The target was a thiamine pyrophosphate enzyme N-terminal TPP-binding domain-containing protein from Actinomycetes, possibly a single domain of it: MSAVAAYEALVEAGVEIVYAVPDSLLAPLCREASARREIRYVQVNDEATAVGLAAGARLAGARPLVVMENSGLRRACETLARLTMSHRLHTALLMSRRGAFGEPNWWGIPHEETMHRHTAMLSLVTADVHSCAELAECLRKAYATLDTGQRSVALVANAGMTAELRGAP

The starting design was a minibinder of 69 residues: MIEKLRELYATDPSLSIVVHVMKALAMYGKHDGNKEGQREIRTLAEEIKPGVPERDPSYRVLEQILDIL

Modelled complex:
């Protein structure tokens, strides 16, 4: 299953902790991670809290990943600005992409409209992930970017990747 | 580590960011065996908590930190 492949990509990239805010698009990955033992899985109810926890784990020398919906940038904006811009405590995010072209749900459309502005405002490095096969390399590049101390990284799980997680052939 | 935490504390009047950074450090330090770091986090949490109203969400997080340590 593609959720297993995506989870194995996290393991392969050296992710040690996942701080996940519930999201239906990434739910198959989160379910796999919660059932496995290689990576600590922590469900969090708020994106700002998840980013704060991830920053603490980074400061301790661990390799955390925040998993959330792109709308979470709005909720975590102050926390990300403080941590990544002011204090240079950079984090890696894996975000589902709601509101892209073809979005069937009207309430998702503002998420895409604001995502690009928030990533720019926060000086996040962004990269699109189009398939589960790409995920491990994208994560390795993200952590290399964090390790230089320059910027936080947001990986955007695009429709191709999230369709694979649903089991679409 | 503690120097960065005190920097965060000084710039976080609501405490909503710093307490979560502290919580993750407390959790990770417990498994890593970093007793000096754990003692420093405990000291800071005990310094902060008396000034935080019990209704403040950060109060509960500070309690969680002290329970971990």
């Amino acid at each position: 299953m593609s959720a297993v492949a995506a989870y194995e990509a996290l393991v392969e990239a050296g992710v040690e902790i996942v701080y996940a805010v519930p999201d239906s698009l990434l739910a198959p990955l989160c379910r796999e991670a919660s059932a496995r033992r290689e990576i600590r899985y922590v469900q969090v109810n708020d994106e700002a809290t998840a980013v704060g926890l991830a920053a603490g784990a980074r400061l301790a020398g661990a390799r955390p990943l925040v998993v959330m919906e792109n709308s979470g940038l709005r909720r975590a904006c102050e926390t990300l600005a403080r941590l990544t811009m002011s204090h240079r405590l950079h984090t890696a995010l894996l975000m589902s992409r709601r509101g892209a072209f073809g979005e069937p749900n009207w309430w998702g459309i503002p998420h895409e409209e604001t995502m690009h502005r928030h990533t720019a405002m926060l000086s996040l490095v962004t990269a699109d992930v189009h398939s589960c096969a790409e995920l491990a390399e994208c994560l390795r590049k993200a952590y290399a970017t964090l390790d230089t101390g320059q910027r936080s990284v947001a990986l955007v799980a695009n429709a191709g990747m999230t369709a694979e997680l649903r089991g679409a052939p | 580590m503690i120097e960065k935490l005190r920097e965060l504390y000084a710039t976080d009047p609501s405490l909503s960011i710093v307490v979560h950074v502290m919580k993750a450090l407390a959790m990770y330090g417990k498994h890593d065996g970093n007793k000096e770091g754990q003692r420093e986090i405990r000291t800071l949490a005990e310094e902060i908590k008396p000034g935080v109203p019990e209704r403040d969400p950060s109060y509960r997080v500070l309690e969680q930190i002290l329970d971990i340590l």

The site lay mainly on two helical stretches of the target, Thr49 to Ala60 and Glu78 to His87. The binder's first helix met target Leu59 and His87, the following loop reached target Arg82, and the second helix ran across target Leu83, Gly52, Leu53 and Gly56. All structures and binding outcomes described here were computed, not measured. In each round, substitutions were made in the best design so far, called the parent, and the variant was compared with it.

## Round 1: positions 4 and 12

The binder received p.Lys4Tyr and p.Asp12Trp together. Lys4, in the first helix, had rested against target Leu59 and Leu89 and hydrogen-bonded to the His87 backbone, while Asp12, in the loop, had formed a salt bridge with target Arg82. The predicted consequence was that binding worsened. No reliable placement on the target emerged, so neither substitution could be singled out, although trading two polar interactions for bulky rings may have been costly. The starting design remained the parent.

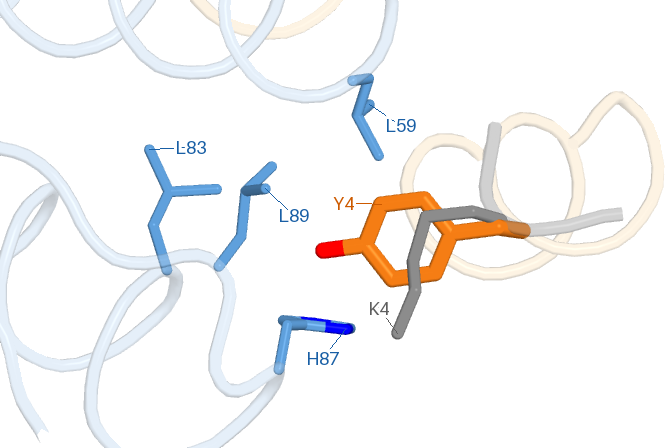
The p.Lys4Tyr site near target Leu59, Leu83, His87 and Leu89, with the old side chain gray, the new one orange and target residues blue. Throughout, dashed lines are the polar contacts of just the one model drawn; the description keeps to bonds found in a majority of the models.

## Round 2: position 24

The substitution p.Ala24Gly removed a methyl group from the second helix, where alanine had pressed against target Leu53 and Gly56. In terms of predicted binding, it made the binder superior to the parent. Gly24 only grazed target Tyr19, Leu53, Gly56 and Ala57, but binder Val21 gained contact with target Ala55 and Leu83. Although hydrogen bonds from binder Glu7 and Thr11 were lost, removing the methyl probably let the helix settle more snugly. This variant became the parent.

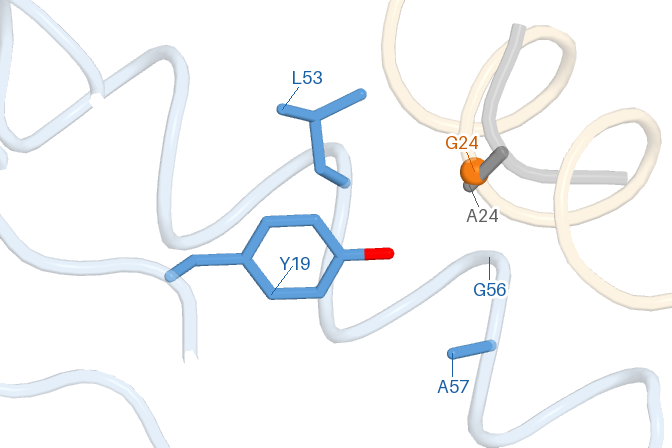
The p.Ala24Gly site facing target Tyr19, Leu53, Gly56 and Ala57.

## Round 3: position 21

Binder Val21, seated against target Gly52, Ala55 and Leu83, was enlarged by p.Val21Ile. The mutant was expected to bind less avidly than the parent. Ile21 touched target Ala55 and Gly56 but no longer Gly52 or Leu83, suggesting that even one extra carbon disturbed a close fit. Valine stayed.

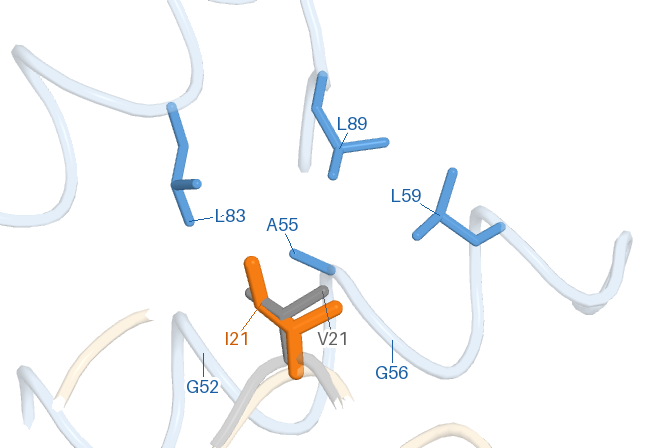
The p.Val21Ile site among target Gly52, Ala55, Gly56 and Leu83.

## Round 4: positions 4 and 17

This round combined p.Lys4Thr with p.Ile17Trp. Binder Lys4 had engaged target Leu59 and His87, and binder Ile17 had lain against target Thr79, Arg82 and Leu83. The prediction was reduced binding. Thr4 made no lasting contact, Trp17 shifted from target Thr79 toward His87, and binder Asp12 lost its salt bridge. Threonine may have been too short, tryptophan too large, or both. Neither was kept.

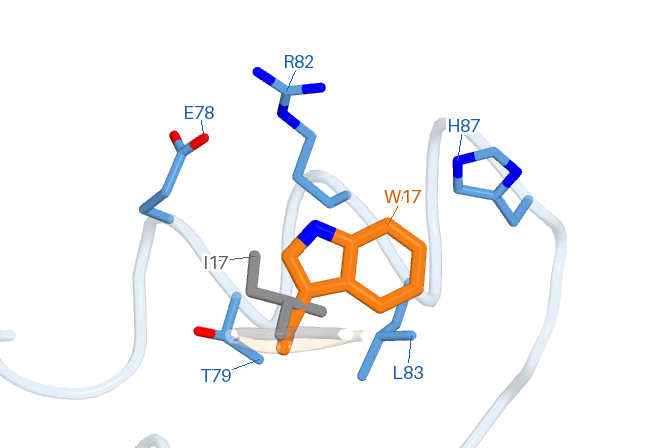
The p.Ile17Trp site with target Thr79, Arg82, Leu83 and His87.

## Round 5: positions 20 and 28

The second helix received p.His20Asn and p.Tyr28Leu. His20 had touched target Thr49 and Gly52, while Tyr28 had hydrogen-bonded to target Glu16 and leaned on Ala60 and Ala62. In the model, binding held about level. Asn20 kept the same partners, Leu28 met the target's Ile17, Ala57 and Ala62, and binder His31 let go of target Arg40. New nonpolar contacts may have offset the lost hydrogen bonds. The parent was unchanged.

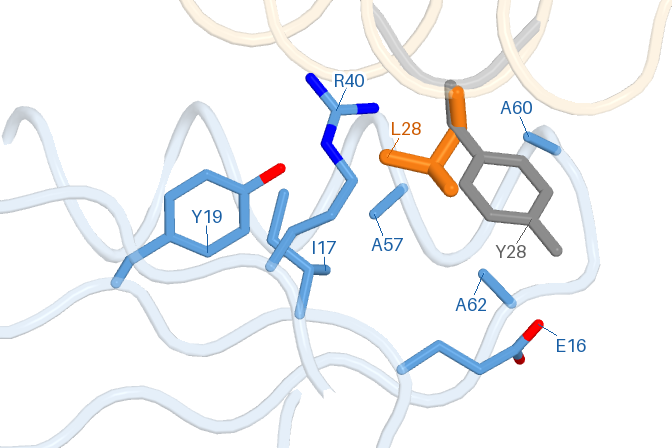
The p.Tyr28Leu site beside target Glu16, Ile17, Ala57 and Ala62.

## Round 6: position 31

The substitution p.His31Tyr replaced a histidine that both touched and hydrogen-bonded to target Arg40. It left the binder roughly on par with the parent in computed binding. Tyr31 still lay against the arginine without the hydrogen bond, which implied that this bond added little. Histidine was retained.

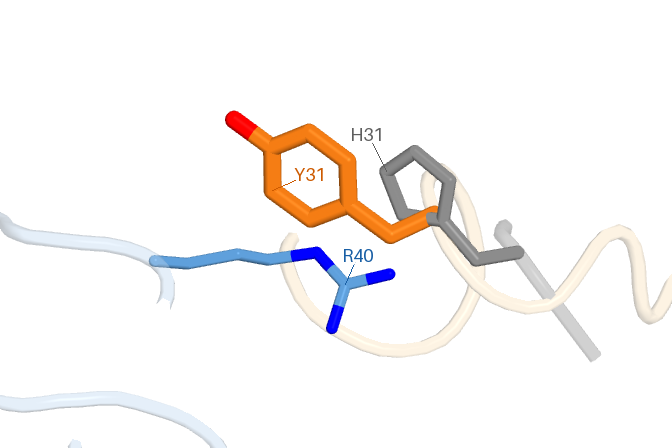
The p.His31Tyr site next to target Arg40.

## Round 7: positions 12 and 17

Here p.Asp12Lys accompanied p.Ile17Trp, replacing the salt-bridge partner of target Arg82 and the isoleucine that covered target Thr79, Arg82 and Leu83. The double mutant was predicted to bind less tightly than the parent. Lys12 found no stable partner, and although Trp17 kept the isoleucine's neighbors, binder Val21 lost target Leu83, as in round 4. That repeated loss hinted at crowding by tryptophan, but repulsion between lysine and arginine could also have contributed. Both were dropped.

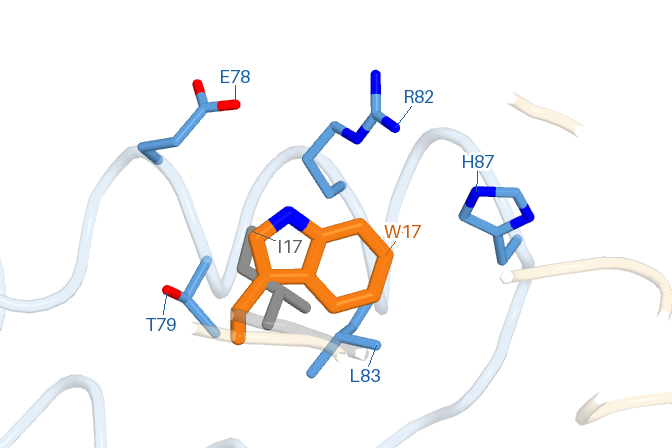
The p.Ile17Trp site against target Glu78, Thr79, Arg82 and Leu83.

## Round 8: position 21

With p.Val21Lys, a long, charged side chain replaced the valine facing target Gly52, Ala55 and Leu83. The computed verdict was greatly reduced binding, and no dependable bound arrangement was found. Burying a charge without a partner is costly, and lysine probably also lacked room where even isoleucine had fared poorly. The parent stood.

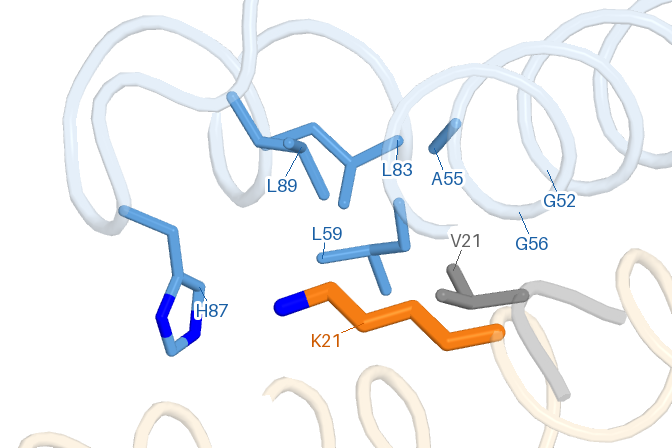
The p.Val21Lys site with target Gly52, Ala55, Leu59 and Leu83.

## Round 9: position 12

The loop substitution p.Asp12Ile removed the aspartate that had lain against target Arg82 and paired with its charge. The modelled result was that binding improved. Ile12 settled against target His87, binder Glu7 regained its hydrogen bond to that histidine, and binder Leu8 reached target Leu83. Better packing around the first helix apparently outweighed the salt bridge, whose worth is often modest on a water-exposed surface. The substitution was carried forward.

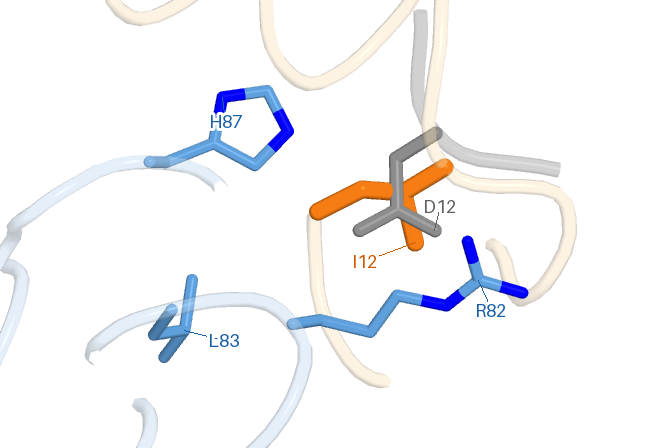
The p.Asp12Ile site near target Arg82, Leu83 and His87.

## Round 10: positions 14 and 25

Next came p.Ser14Asn with p.Leu25Ala. Ser14, in the loop, had made no consistent contact, whereas Leu25 had covered target Gly56, Leu59 and Ala60. Together they put the binder ahead of the parent in predicted binding. Asn14 hydrogen-bonded to target Glu78, and Ala25 touched only target Gly56, while binder Met1 and Leu5 reached target Ala60 and Leu59, respectively. The gain could have come from the new bond, from room made for the first helix, or from both. Both substitutions entered the parent.

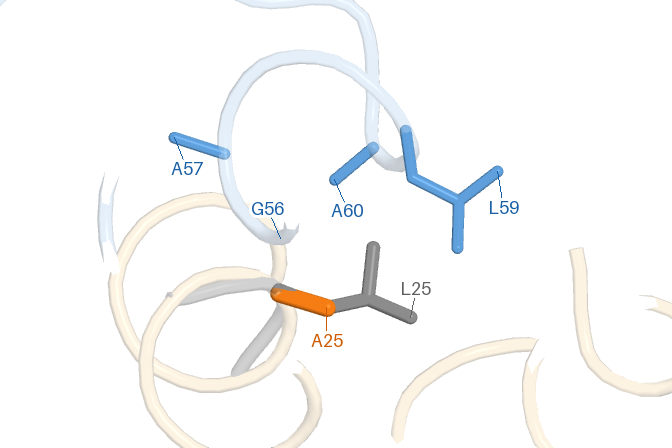
The p.Leu25Ala site opposite target Gly56, Ala57, Leu59 and Ala60.

## Round 11: positions 24 and 25

The pair p.Gly24Ser and p.Ala25Phe altered adjacent binder residues. Gly24 had skimmed target Tyr19, Leu53, Gly56 and Ala57, and Ala25 had sat on Gly56. This mutant was expected to bind far less avidly than the parent. It could not be placed on the target with confidence. Added bulk, perhaps chiefly the phenyl ring, plausibly held the helices apart, though the two effects were not separated. Neither was adopted.

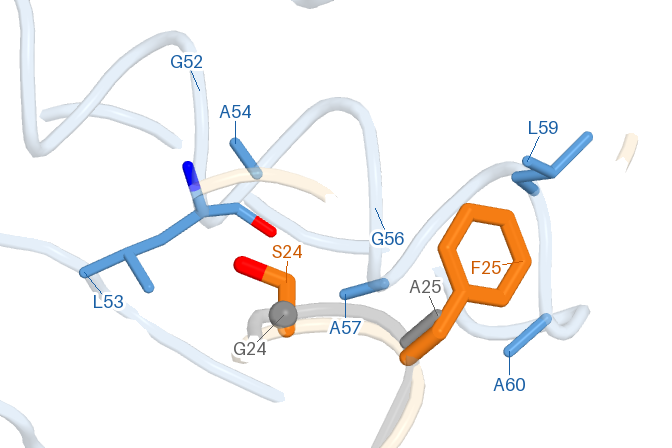
The p.Gly24Ser and p.Ala25Phe variant laid onto the parent's pose, with target Leu53, Gly56, Ala57, Leu59 and Ala60.

## Round 12: positions 4 and 28

This round paired p.Lys4Met with p.Tyr28Phe. Lys4 had touched target Leu59 and bonded to the His87 backbone, and Tyr28 had spread over the target's Ile17, Ala57, Ala60, Gly61 and Ala62. The prediction was essentially no effect on binding. Met4 kept target Leu59 without the hydrogen bond, and Phe28 met target Glu16, Ala57 and Ala62. Preserving the general shape of each side chain seemed sufficient. The parent stayed.

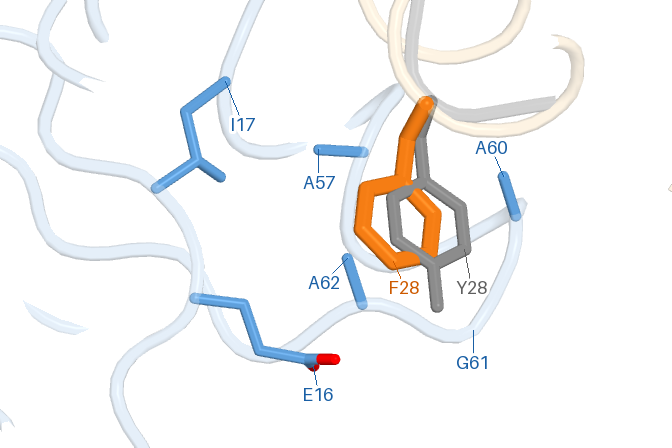
The p.Tyr28Phe site among target Glu16, Ala57, Ala60 and Ala62.

## Round 13: position 29

The substitution p.Gly29Val added a side chain at a second-helix position with no regular target contact. The computed consequence was that binding improved. Val29 only brushed target Ala60, while binder Tyr28 recovered its hydrogen bond to target Glu16 and left the target's Ile17 and Ala57. These contacts did not clearly explain the gain, though replacing a flexible glycine may have steadied the helix. The variant became the parent.

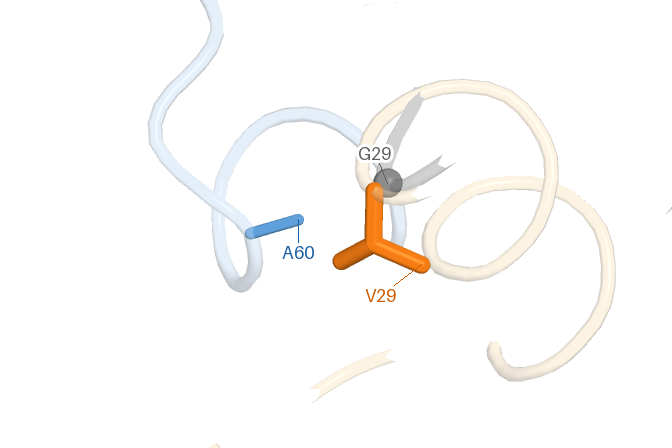
The p.Gly29Val site beside target Ala60.

## Round 14: position 27

Binder Met27, in light contact with target Arg40 and Val42, was exchanged through p.Met27Gln. For predicted binding, this left the design about equal to the parent. Gln27 made similarly faint contact with target Tyr19, Arg40 and Leu53, suggesting a peripheral position that bore little load. Methionine was kept.

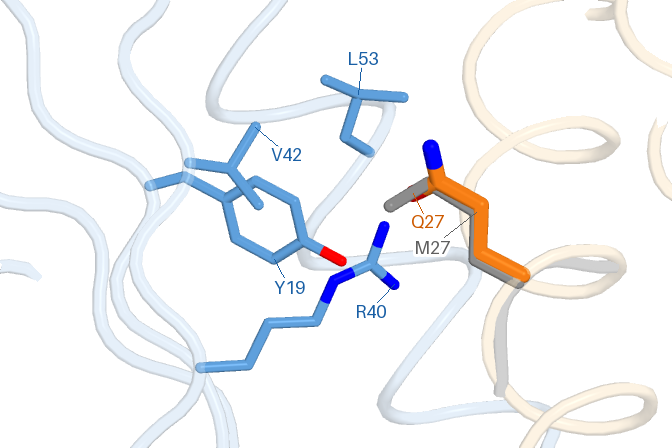
The p.Met27Gln site near target Tyr19, Arg40, Val42 and Leu53.

## Round 15: positions 28 and 29

Two binder side chains shrank with p.Tyr28Val and p.Val29Ser. Tyr28 had bonded to target Glu16 and touched Ala60, Gly61 and Ala62, while Val29 had just reached target Ala60. The mutant was modelled as binding more avidly than the parent. Val28 nestled among target Ala57, Ala60 and Ala62, Ser29 still grazed Ala60, and binder His31 came to rest on target Arg40. A compact nonpolar group may have suited this alanine patch, but serine's share was unknown. Both were carried forward.

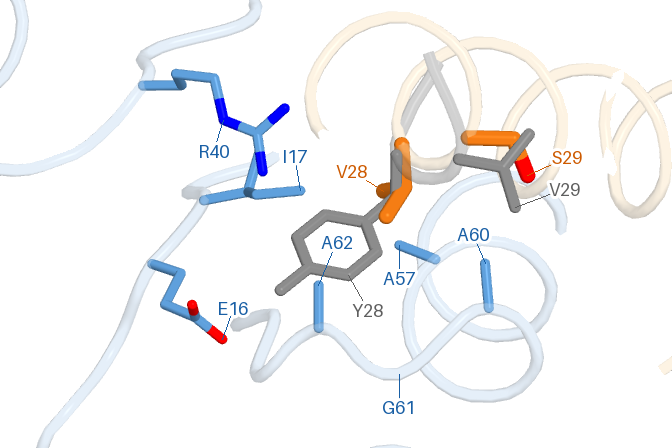
The p.Tyr28Val and p.Val29Ser sites with target Glu16, Arg40, Ala57, Ala60 and Ala62.

## Round 16: position 25

The substitution p.Ala25Ser added a hydroxyl to the alanine lying on target Gly56. The computed verdict was little change in binding. Ser25 kept that contact and hydrogen-bonded to the glycine's backbone, a gain perhaps cancelled by the cost of stripping water from the hydroxyl. Alanine remained.

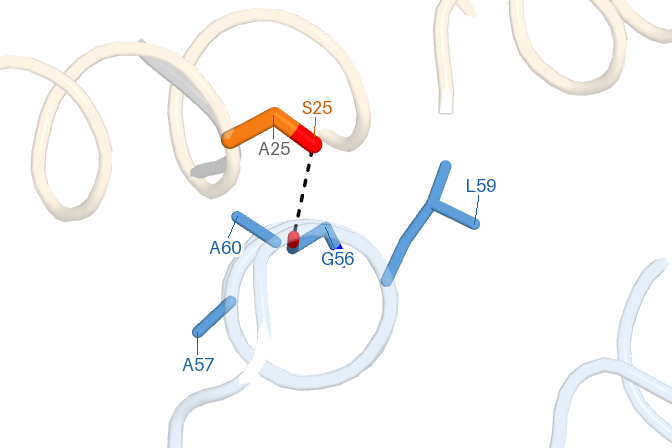
The p.Ala25Ser site facing target Gly56, Ala57, Leu59 and Ala60.

## Round 17: position 20

Now made alone, p.His20Asn replaced the histidine over target Thr49 and Gly52. Predicted binding held about steady. Asn20 touched the same residues, as in round 5, so the ring appeared dispensable. The parent kept histidine.

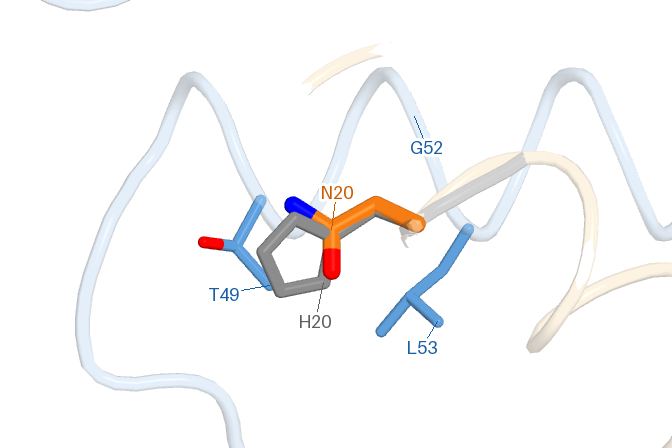
The p.His20Asn site over target Thr49, Gly52 and Leu53.

## Round 18: position 17

With p.Ile17Phe, a ring replaced the binder isoleucine that contacted target Glu78, Thr79, Arg82 and Leu83. This made the binder inferior to the parent in modelled binding. Phe17 and binder Leu8 both lost target Leu83, binder Pro13 left target Arg82, and binder Asn14 lost its bond to target Glu78. The ring probably displaced the adjoining loop, in keeping with the crowding suspected for tryptophan. Isoleucine stayed.

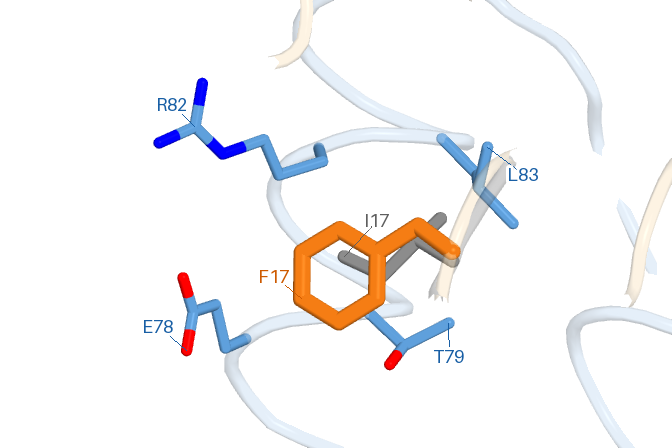
The p.Ile17Phe site against target Glu78, Thr79, Arg82 and Leu83.

## The best design and the target's preferences

The round 15 variant ranked highest in the series, with predicted binding far better than that of the start. It carried p.Asp12Ile, p.Ser14Asn, p.Ala24Gly, p.Leu25Ala, p.Tyr28Val and p.Gly29Ser, and its interface was modelled with confidence.

Its sequence was: MIEKLRELYATIPNLSIVVHVMKGAAMVSKHDGNKEGQREIRTLAEEIKPGVPERDPSYRVLEQILDIL

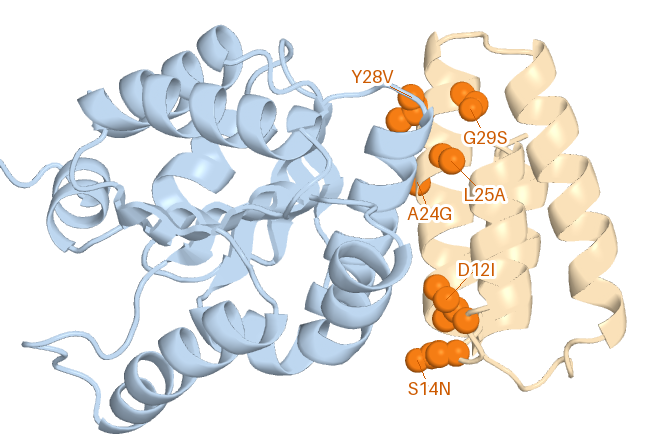
The whole final complex, with the target pale blue, the binder pale orange and side chains that differ from the start as orange spheres.

The predictions favored a second helix that lay close against the target's glycine- and alanine-rich surface. Binder positions 17 and 21 anchored it, with isoleucine at 17 and valine at 21 both reaching target Leu83. Small residues did best opposite target Gly56, namely glycine at 24 and alanine or serine at 25. Valine at 28, tested together with serine at 29, suited the target's alanine patch.

The first helix and loop supplied the rest. Binder Met1, Lys4 and Leu5 gathered at target Leu59, and binder Glu7, Leu8 and Thr11 at target His87. Nonpolar isoleucine was preferred to aspartate at 12, and asparagine at 14 offered target Glu78 a hydrogen bond, although its separate value was untested. Binder positions 20, 27 and 31 tolerated the alternatives tried.

The predictions argued against aromatic rings at 17, extra length or positive charge at 21, and combined added bulk at 24 and 25. Overall, they favored a close fit of compact side chains over any single hydrogen bond or salt bridge.